Interviewer: A phenylalanine sits in a loop near the N terminus of our target, a cupin from Actinomycetes. How does the starting nanobody meet it?

The target: MRAEEPAFDPEQDRWQVMTFHVETDEDVHGDHWEIHTEADEVVSCLTGGIRLFLHPERPGEPEEGTSLTPGTAVIVPRGRWHRIALDAPGDIMSVTLPRGSRLERRASA

The nanobody: QLQLVESGGGLVQAGGSMRLSCAASRNIINMEMGWHRQAPGKQRELVAKIFRDTINYADSVKGRFTISRDNTKNTVYLQMNSLKVEDTAVYYCAAYRYMFFQSYWGQGTQVTVSS

A model of the two together, with the target as the first chain:
């Protein structure tokens, strides 16, 4: 039993394989970091274009960026904060386990 | 920040009909949208939900209620027909963003069915 009621039962104990149409930075929550704690995530670009950034593991290191064009994908290691920037509107696919995933708003400076 | 605003509630006679609307402040194309209700002293329960081509209803409302969405207006509807006194509740619009595993709730709208 969860302490907070989710709106629905989204099958958090099952792997999610979903495509999403994205048009704006808000559609990819560009102002947030995301983490998956119980499984890696596959992020694929199907159409359009995105960049995926990993939050540096050590202070002073730059963000690690990867460009994804249609037909390419990246594996996001569990336990790594990451974010998506939108280069062109399109479709992306995400494969991950929702359980334990969290968002945190990015610090602006 | 997604905001959901319900409208359309009020007083209606048993056997009557009512349509609820839920306006979202952002596009809802990637979201599962739904309606929940809570009668006084009872737990909140799912009434209906819709995601793309998939619709689910609670058994107590099947055949009487219809959920629909208009993605171009960022709006979700609940058409309620053959209303019964036991349908009296506060009805809440809810959304779930599959991409980020986040839920959102409206403030609710009261539906009162009189005999």
């Amino acid at each position: 039993m969860r302490a907070e009621e989710p709106a629905f039962d989204p099958e958090q104990d099952r792997w999610q394989v979903m495509t999403f149409h994205v048009e704006t930075d808000e559609d990819v929550h560009g102002d947030h970091w995301e983490i998956h704690t119980e499984a890696d995530e596959v992020v694929s670009c199907l159409t359009g274009g995105i960049r995926l950034f990993l939050h540096p593991e050590r202070p002073g290191e730059p963000e690690e960026g990867t460009s994804l064009t249609p037909g390419t994908a990246v594996i996001v290691p569990r336990g790594r904060w990451h974010r998506i920037a939108l280069d062109a509107p399109g479709d992306i696919m995400s494969v991950t386990l929702p359980r334990g995933s969290r968002l945190e708003r990015r610090a602006s400076a | 920040q997604l905001q959901l605003v319900e409208s359309g509630g009020g007083l209606v006679q048993a056997g009557g009909s009512m349509r609820l609307s839920c306006a979202a402040s952002r596009n809802i194309i990637n979201m599962e949208m739904g309606w929940h209700r809570q009668a006084p002293g009872k737990q909140r329960e799912l009434v209906a939900k819709i995601f793309r081509d998939t619709i689910n209803y609670a058994d107590s409302v099947k055949g009487r209620f219809t959920i629909s969405r208009d993605n171009t207006k960022n709006t979700v509807y609940l058409q309620m027909n053959s209303l019964k006194v036991e349908d009296t509740a506060v009805y809440y619009c809810a959304a779930y963003r599959y991409m980020f595993f986040q839920s959102y709730w409206g403030q609710g709208t009261q539906v009162t069915v009189s005999s």

Designer: That is target Phe8, surrounded by binder residues including Lys49, Ala94 and Tyr96. The binder's CDR3 also covers target Met18 and Phe20 on a strand, while CDR1 reaches an acidic helix. Numbering is sequential along each chain. All structures and outcomes here are predictions, with no measurements behind them.

Interviewer: Is Met33Asp/Arg52Asp deleterious to binding?

Designer: Yes, severely so in the prediction. Met33 in CDR1 only grazes target Phe8, while Arg52 in CDR2 hydrogen-bonds to the target's Thr19 backbone. Aspartate probably cannot replace that bond, but no reliable pose emerges, and either change could be responsible.

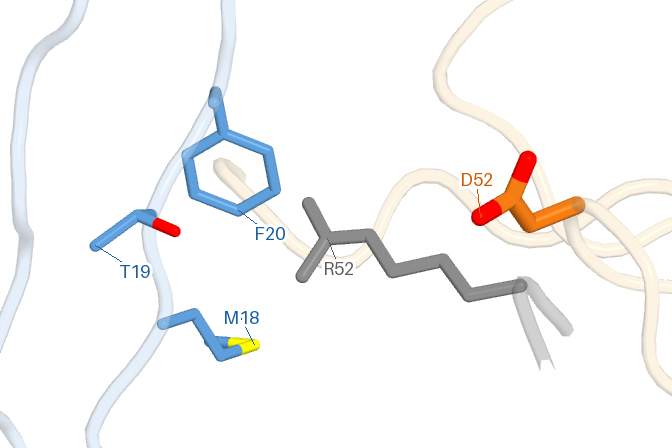
Arg52Asp near target Met18, Thr19 and Phe20, with the old side chain gray, the new one orange and target residues blue. Throughout, dashed lines are the polar contacts of just the one model drawn; the description keeps to bonds found in a majority of the models.

Interviewer: Does Asn30Tyr/Ser103Tyr enhance binding?

Designer: No, it greatly reduces predicted binding. Asn30 in CDR1 touches target Phe20 and hydrogen-bonds to the His21 backbone; Ser103 in CDR3 bonds to the target's Ala7 backbone. Tyrosine may be too bulky at either spot, though the candidate's placement is uncertain.

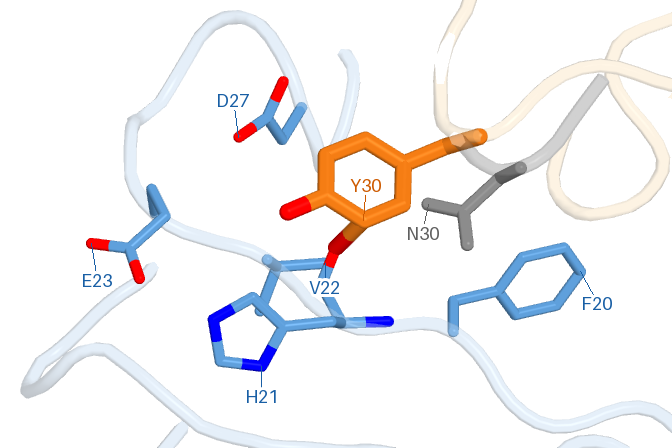
Asn30Tyr near target Phe20, His21 and Asp27.

Interviewer: What is the net effect of Tyr96Ile?

Designer: A large predicted loss, with no dependable pose. The CDR3 tyrosine lies against target Phe8 and Pro10, and a shorter, branched isoleucine probably cannot reproduce that fit between rings.

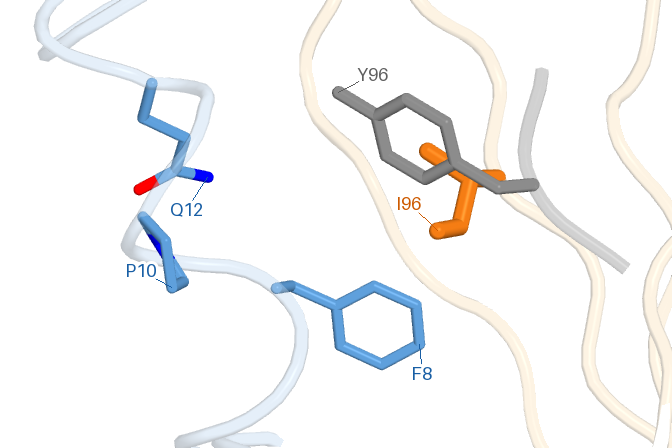
Tyr96Ile beside target Phe8, Pro10 and Gln12.

Interviewer: Suppose Tyr98Leu/Phe101Gly were present. Would this be a poorer binder?

Designer: Yes, far poorer as modelled, and without a settled pose. In CDR3, Tyr98 covers target Gln16, Met18 and Phe20, while Phe101 meets target Gln16, Thr96, Pro98 and Ser101. Removing both rings presumably sacrifices buried surface, in shares I cannot separate.

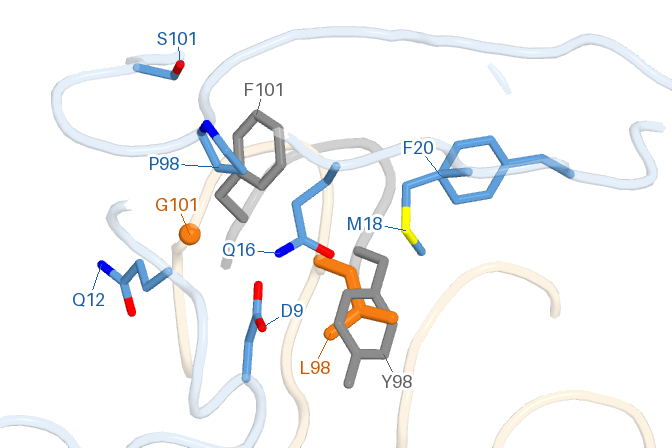
Tyr98Leu/Phe101Gly among target Gln16, Met18, Phe20 and Pro98.

Interviewer: Would Asn30Val strengthen the grip?

Designer: No, the predicted grip weakens sharply and the pose becomes uncertain. Valine is similar in size, but its side chain cannot hydrogen-bond to the target's His21 backbone, suggesting that the amide matters.

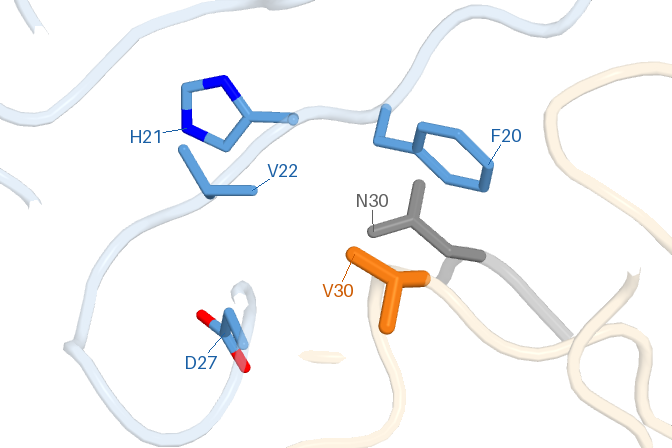
Asn30Val beside target Phe20, His21 and Val22.

Interviewer: Does Asn27Arg reduce affinity?

Designer: No, predicted affinity increases, making this the current lead. Asn27 in CDR1 hydrogen-bonds to target Asp27; arginine forms salt bridges with both Asp27 and Glu23. Its reach and positive charge seem to suit this acidic patch. Contacts also shift elsewhere, with binder Met99 gaining a backbone bond to target His29 as binder Arg97 loses its own bond there.

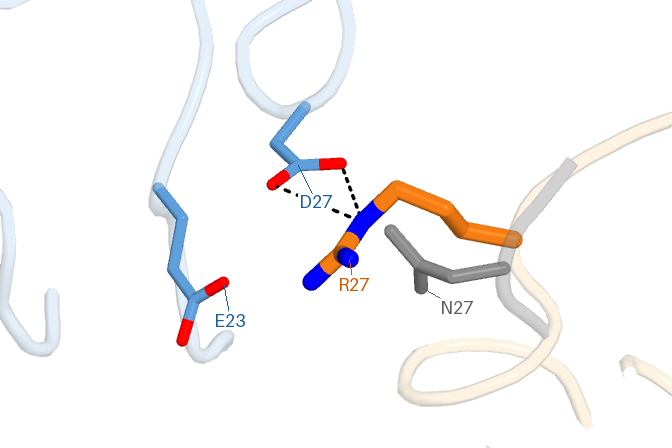
Asn27Arg with target Glu23 and Asp27.

Interviewer: On that lead, is Ala95Phe deleterious?

Designer: Yes, the computed penalty is large. This CDR3 alanine only brushes target Phe8. A bulky ring might disturb the base of the loop, but there is no trustworthy pose to confirm that.

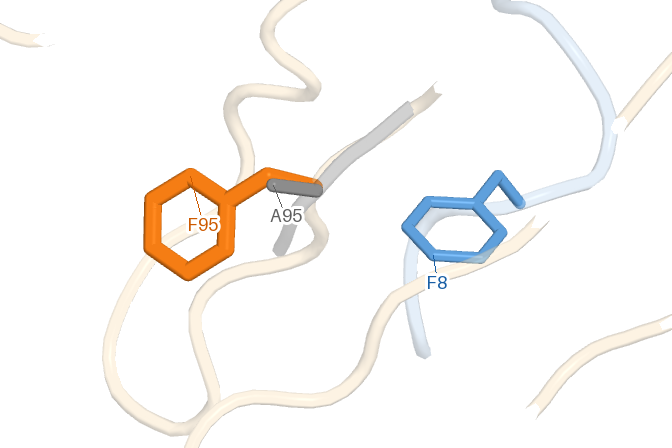
Ala95Phe laid onto the earlier design's pose, near target Phe8.

Interviewer: Does Arg52Phe/Phe101Tyr enhance binding?

Designer: No, predicted binding falls steeply, leaving no clear placement. Phenylalanine cannot make Arg52's hydrogen bonds to target Thr19, and tyrosine adds a hydroxyl where binder Phe101 nestles among target His36, Thr96, Pro98 and Leu103. Either could be costly.

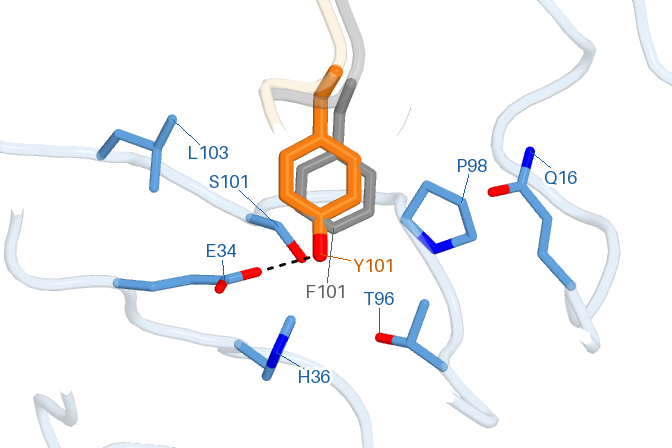
Phe101Tyr among target His36, Thr96, Pro98 and Leu103.

Interviewer: What is the net effect of Tyr98Met?

Designer: A large loss in modelled binding, with the pose unresolved. Tyr98 spans target Pro10, Gln16, Met18 and Phe20 in the current lead. Flexible methionine apparently cannot stand in for that broad ring.

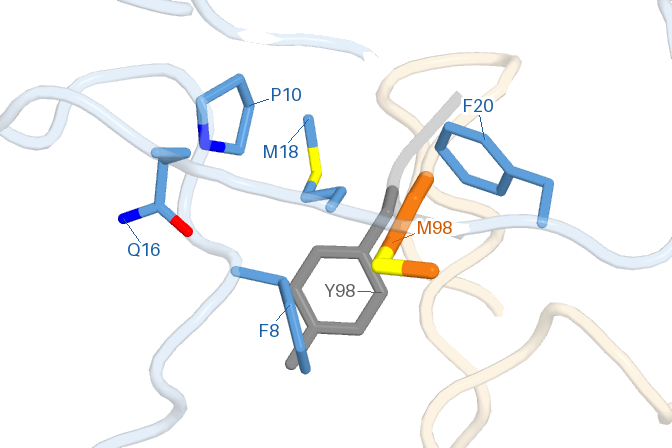
Tyr98Met near target Pro10, Gln16, Met18 and Phe20.

Interviewer: Suppose the lead carried Met99Phe. Would it bind more poorly?

Designer: Yes, that is the prediction. The ring keeps this CDR3 methionine's contacts with target Phe20, Val28 and His29 and adds Asp27 and Ile92. However, binder Phe100 loses target His32 and Leu103, so the extra bulk may come at its neighbor's expense.

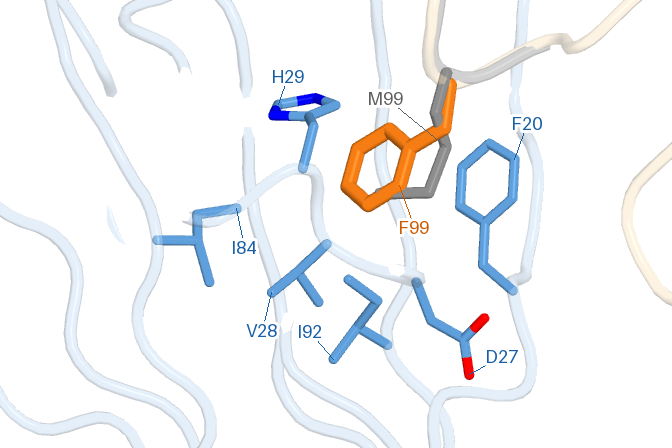
Met99Phe among target Phe20, Val28, His29 and Ile92.

Interviewer: Would Ser103Lys strengthen the grip?

Designer: No, it is expected to weaken it. In the current lead, Ser103 only skims target Phe8 and Asp9. Lysine reaches target Ala7, but the pose shifts and binder His36 and Ala94 lose Phe8, which may outweigh the new contact.

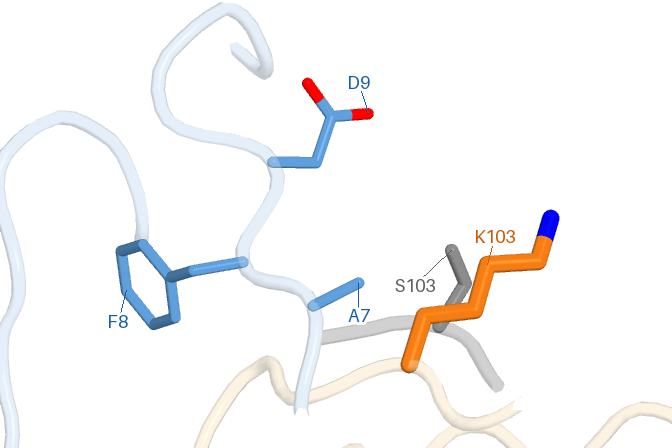
Ser103Lys beside target Ala7, Phe8 and Asp9.

Interviewer: Does Glu32Tyr reduce affinity?

Designer: Yes, computed affinity decreases. Glu32 in CDR1 hardly meets target Phe8, whereas tyrosine rests on Pro10. Binder Phe101 meanwhile trades target Thr96 for Glu34. These contacts do not readily explain the loss.

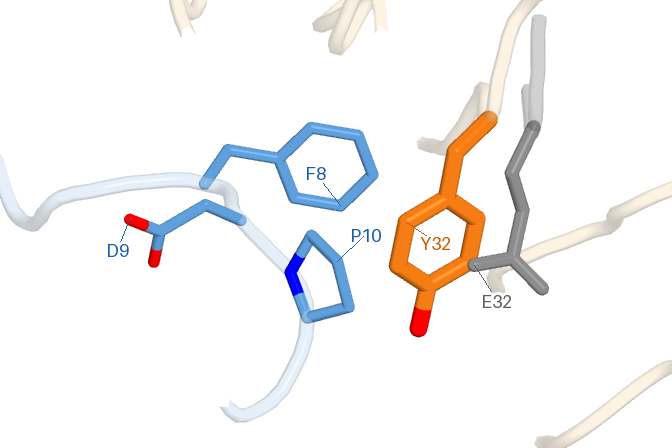
Glu32Tyr near target Phe8, Asp9 and Pro10.

Interviewer: Is Arg97Asp/Ser103Glu deleterious?

Designer: No, it is predicted to be advantageous, and both changes join the current lead. In CDR3, Arg97 has no steady partner, whereas aspartate hydrogen-bonds to target His29. Glu103 goes beyond serine's glancing contact, lying against target Pro6 and Ala7 and bonding to the Ala7 backbone. Binder framework residues His36 and Trp105 also engage Ala7. That target loop may be better seated, but neither change can take sole credit.

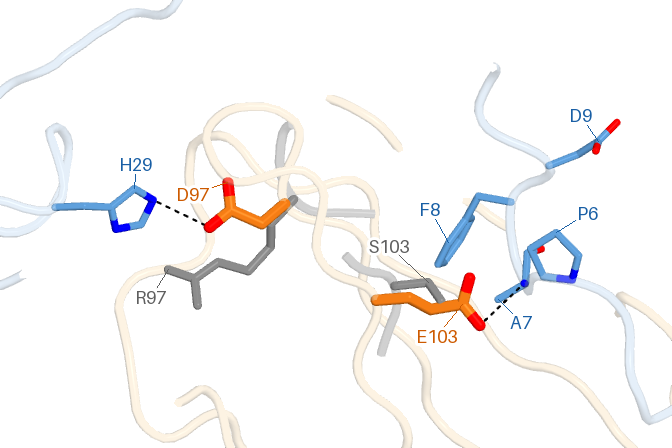
Arg97Asp/Ser103Glu with target Pro6, Ala7, Phe8 and His29.

Interviewer: Does Lys49Gly enhance binding?

Designer: No, predicted binding is essentially unaltered, so Lys49 stays. Glycine gives up this CDR2 contact with target Phe8, while binder His36 switches from target Ala7 to Phe8, perhaps compensating.

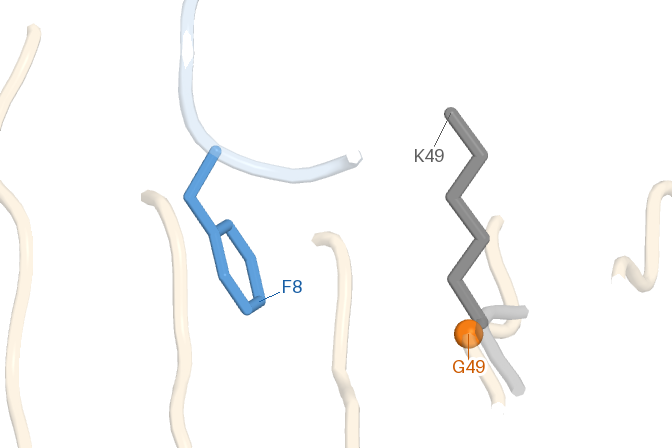
Lys49Gly beside target Phe8.

Interviewer: What is the net effect of Phe100Thr?

Designer: A predicted gain, and it enters the current lead. The CDR3 phenylalanine touches target His29, His32, Glu34 and Leu103; threonine keeps only His29 and Leu103. However, binder Phe101 gains target His36, and binder Gln102 hydrogen-bonds to the target's Ser101 backbone. A smaller residue may let its neighbors settle.

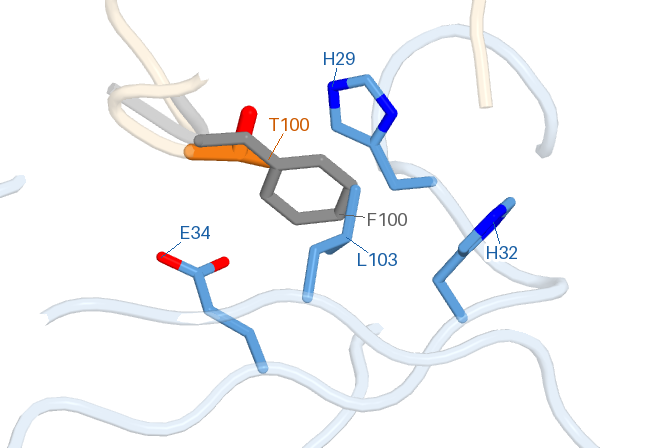
Phe100Thr among target His29, His32, Glu34 and Leu103.

Interviewer: Suppose Ala95Gly were present. Would the binder be poorer?

Designer: No, it is modelled as about equally good, and alanine stays. Both residues make only marginal contact with target Phe8, so the methyl group seems to contribute little.

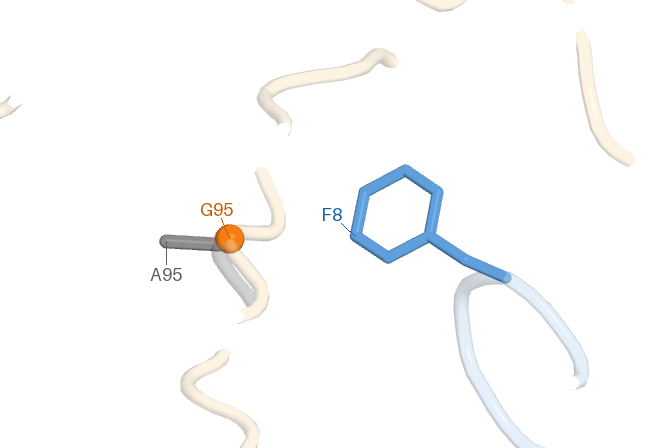
Ala95Gly near target Phe8.

Interviewer: Which candidate is best overall?

Designer: Asn27Arg/Arg97Asp/Phe100Thr/Ser103Glu, which is predicted to bind far better than the start, with a confidently modelled interface.

Its sequence: QLQLVESGGGLVQAGGSMRLSCAASRRIINMEMGWHRQAPGKQRELVAKIFRDTINYADSVKGRFTISRDNTKNTVYLQMNSLKVEDTAVYYCAAYDYMTFQEYWGQGTQVTVSS

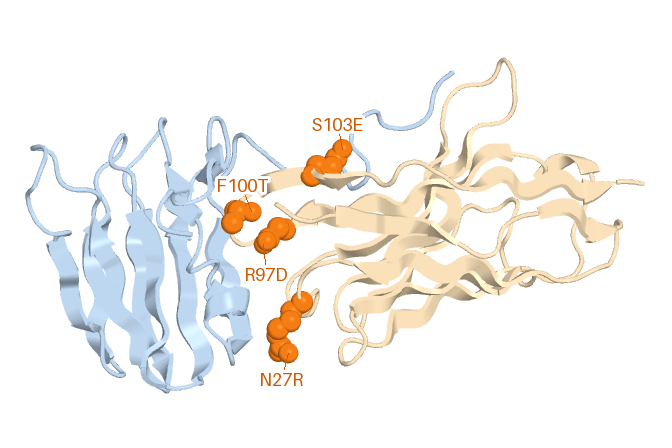
The final complex, with the target pale blue, the binder pale orange and side chains that differ from the start as orange spheres.

Interviewer: What does this target want from a binder?

Designer: The predictions favor aromatic rings in CDR3: Tyr96 against target Phe8 and Pro10, and Tyr98 across target Met18 and Phe20. Binder Phe101 and Arg52 also look worth keeping, although neither is changed alone. In CDR1, they favor a long, positive side chain at 27 for target Glu23 and Asp27, and a small hydrogen-bonding amide at 30.

Around target His29, they favor flexible methionine at binder position 99 and compact threonine at 100, each over phenylalanine. Acidic residues at 97 and 103 help as a pair. They argue against bulk at 95, tyrosine at 32, lysine at 103, and trading the rings at 96 or 98 for nonaromatic side chains. A residue's new contacts are best weighed against what its neighbors lose.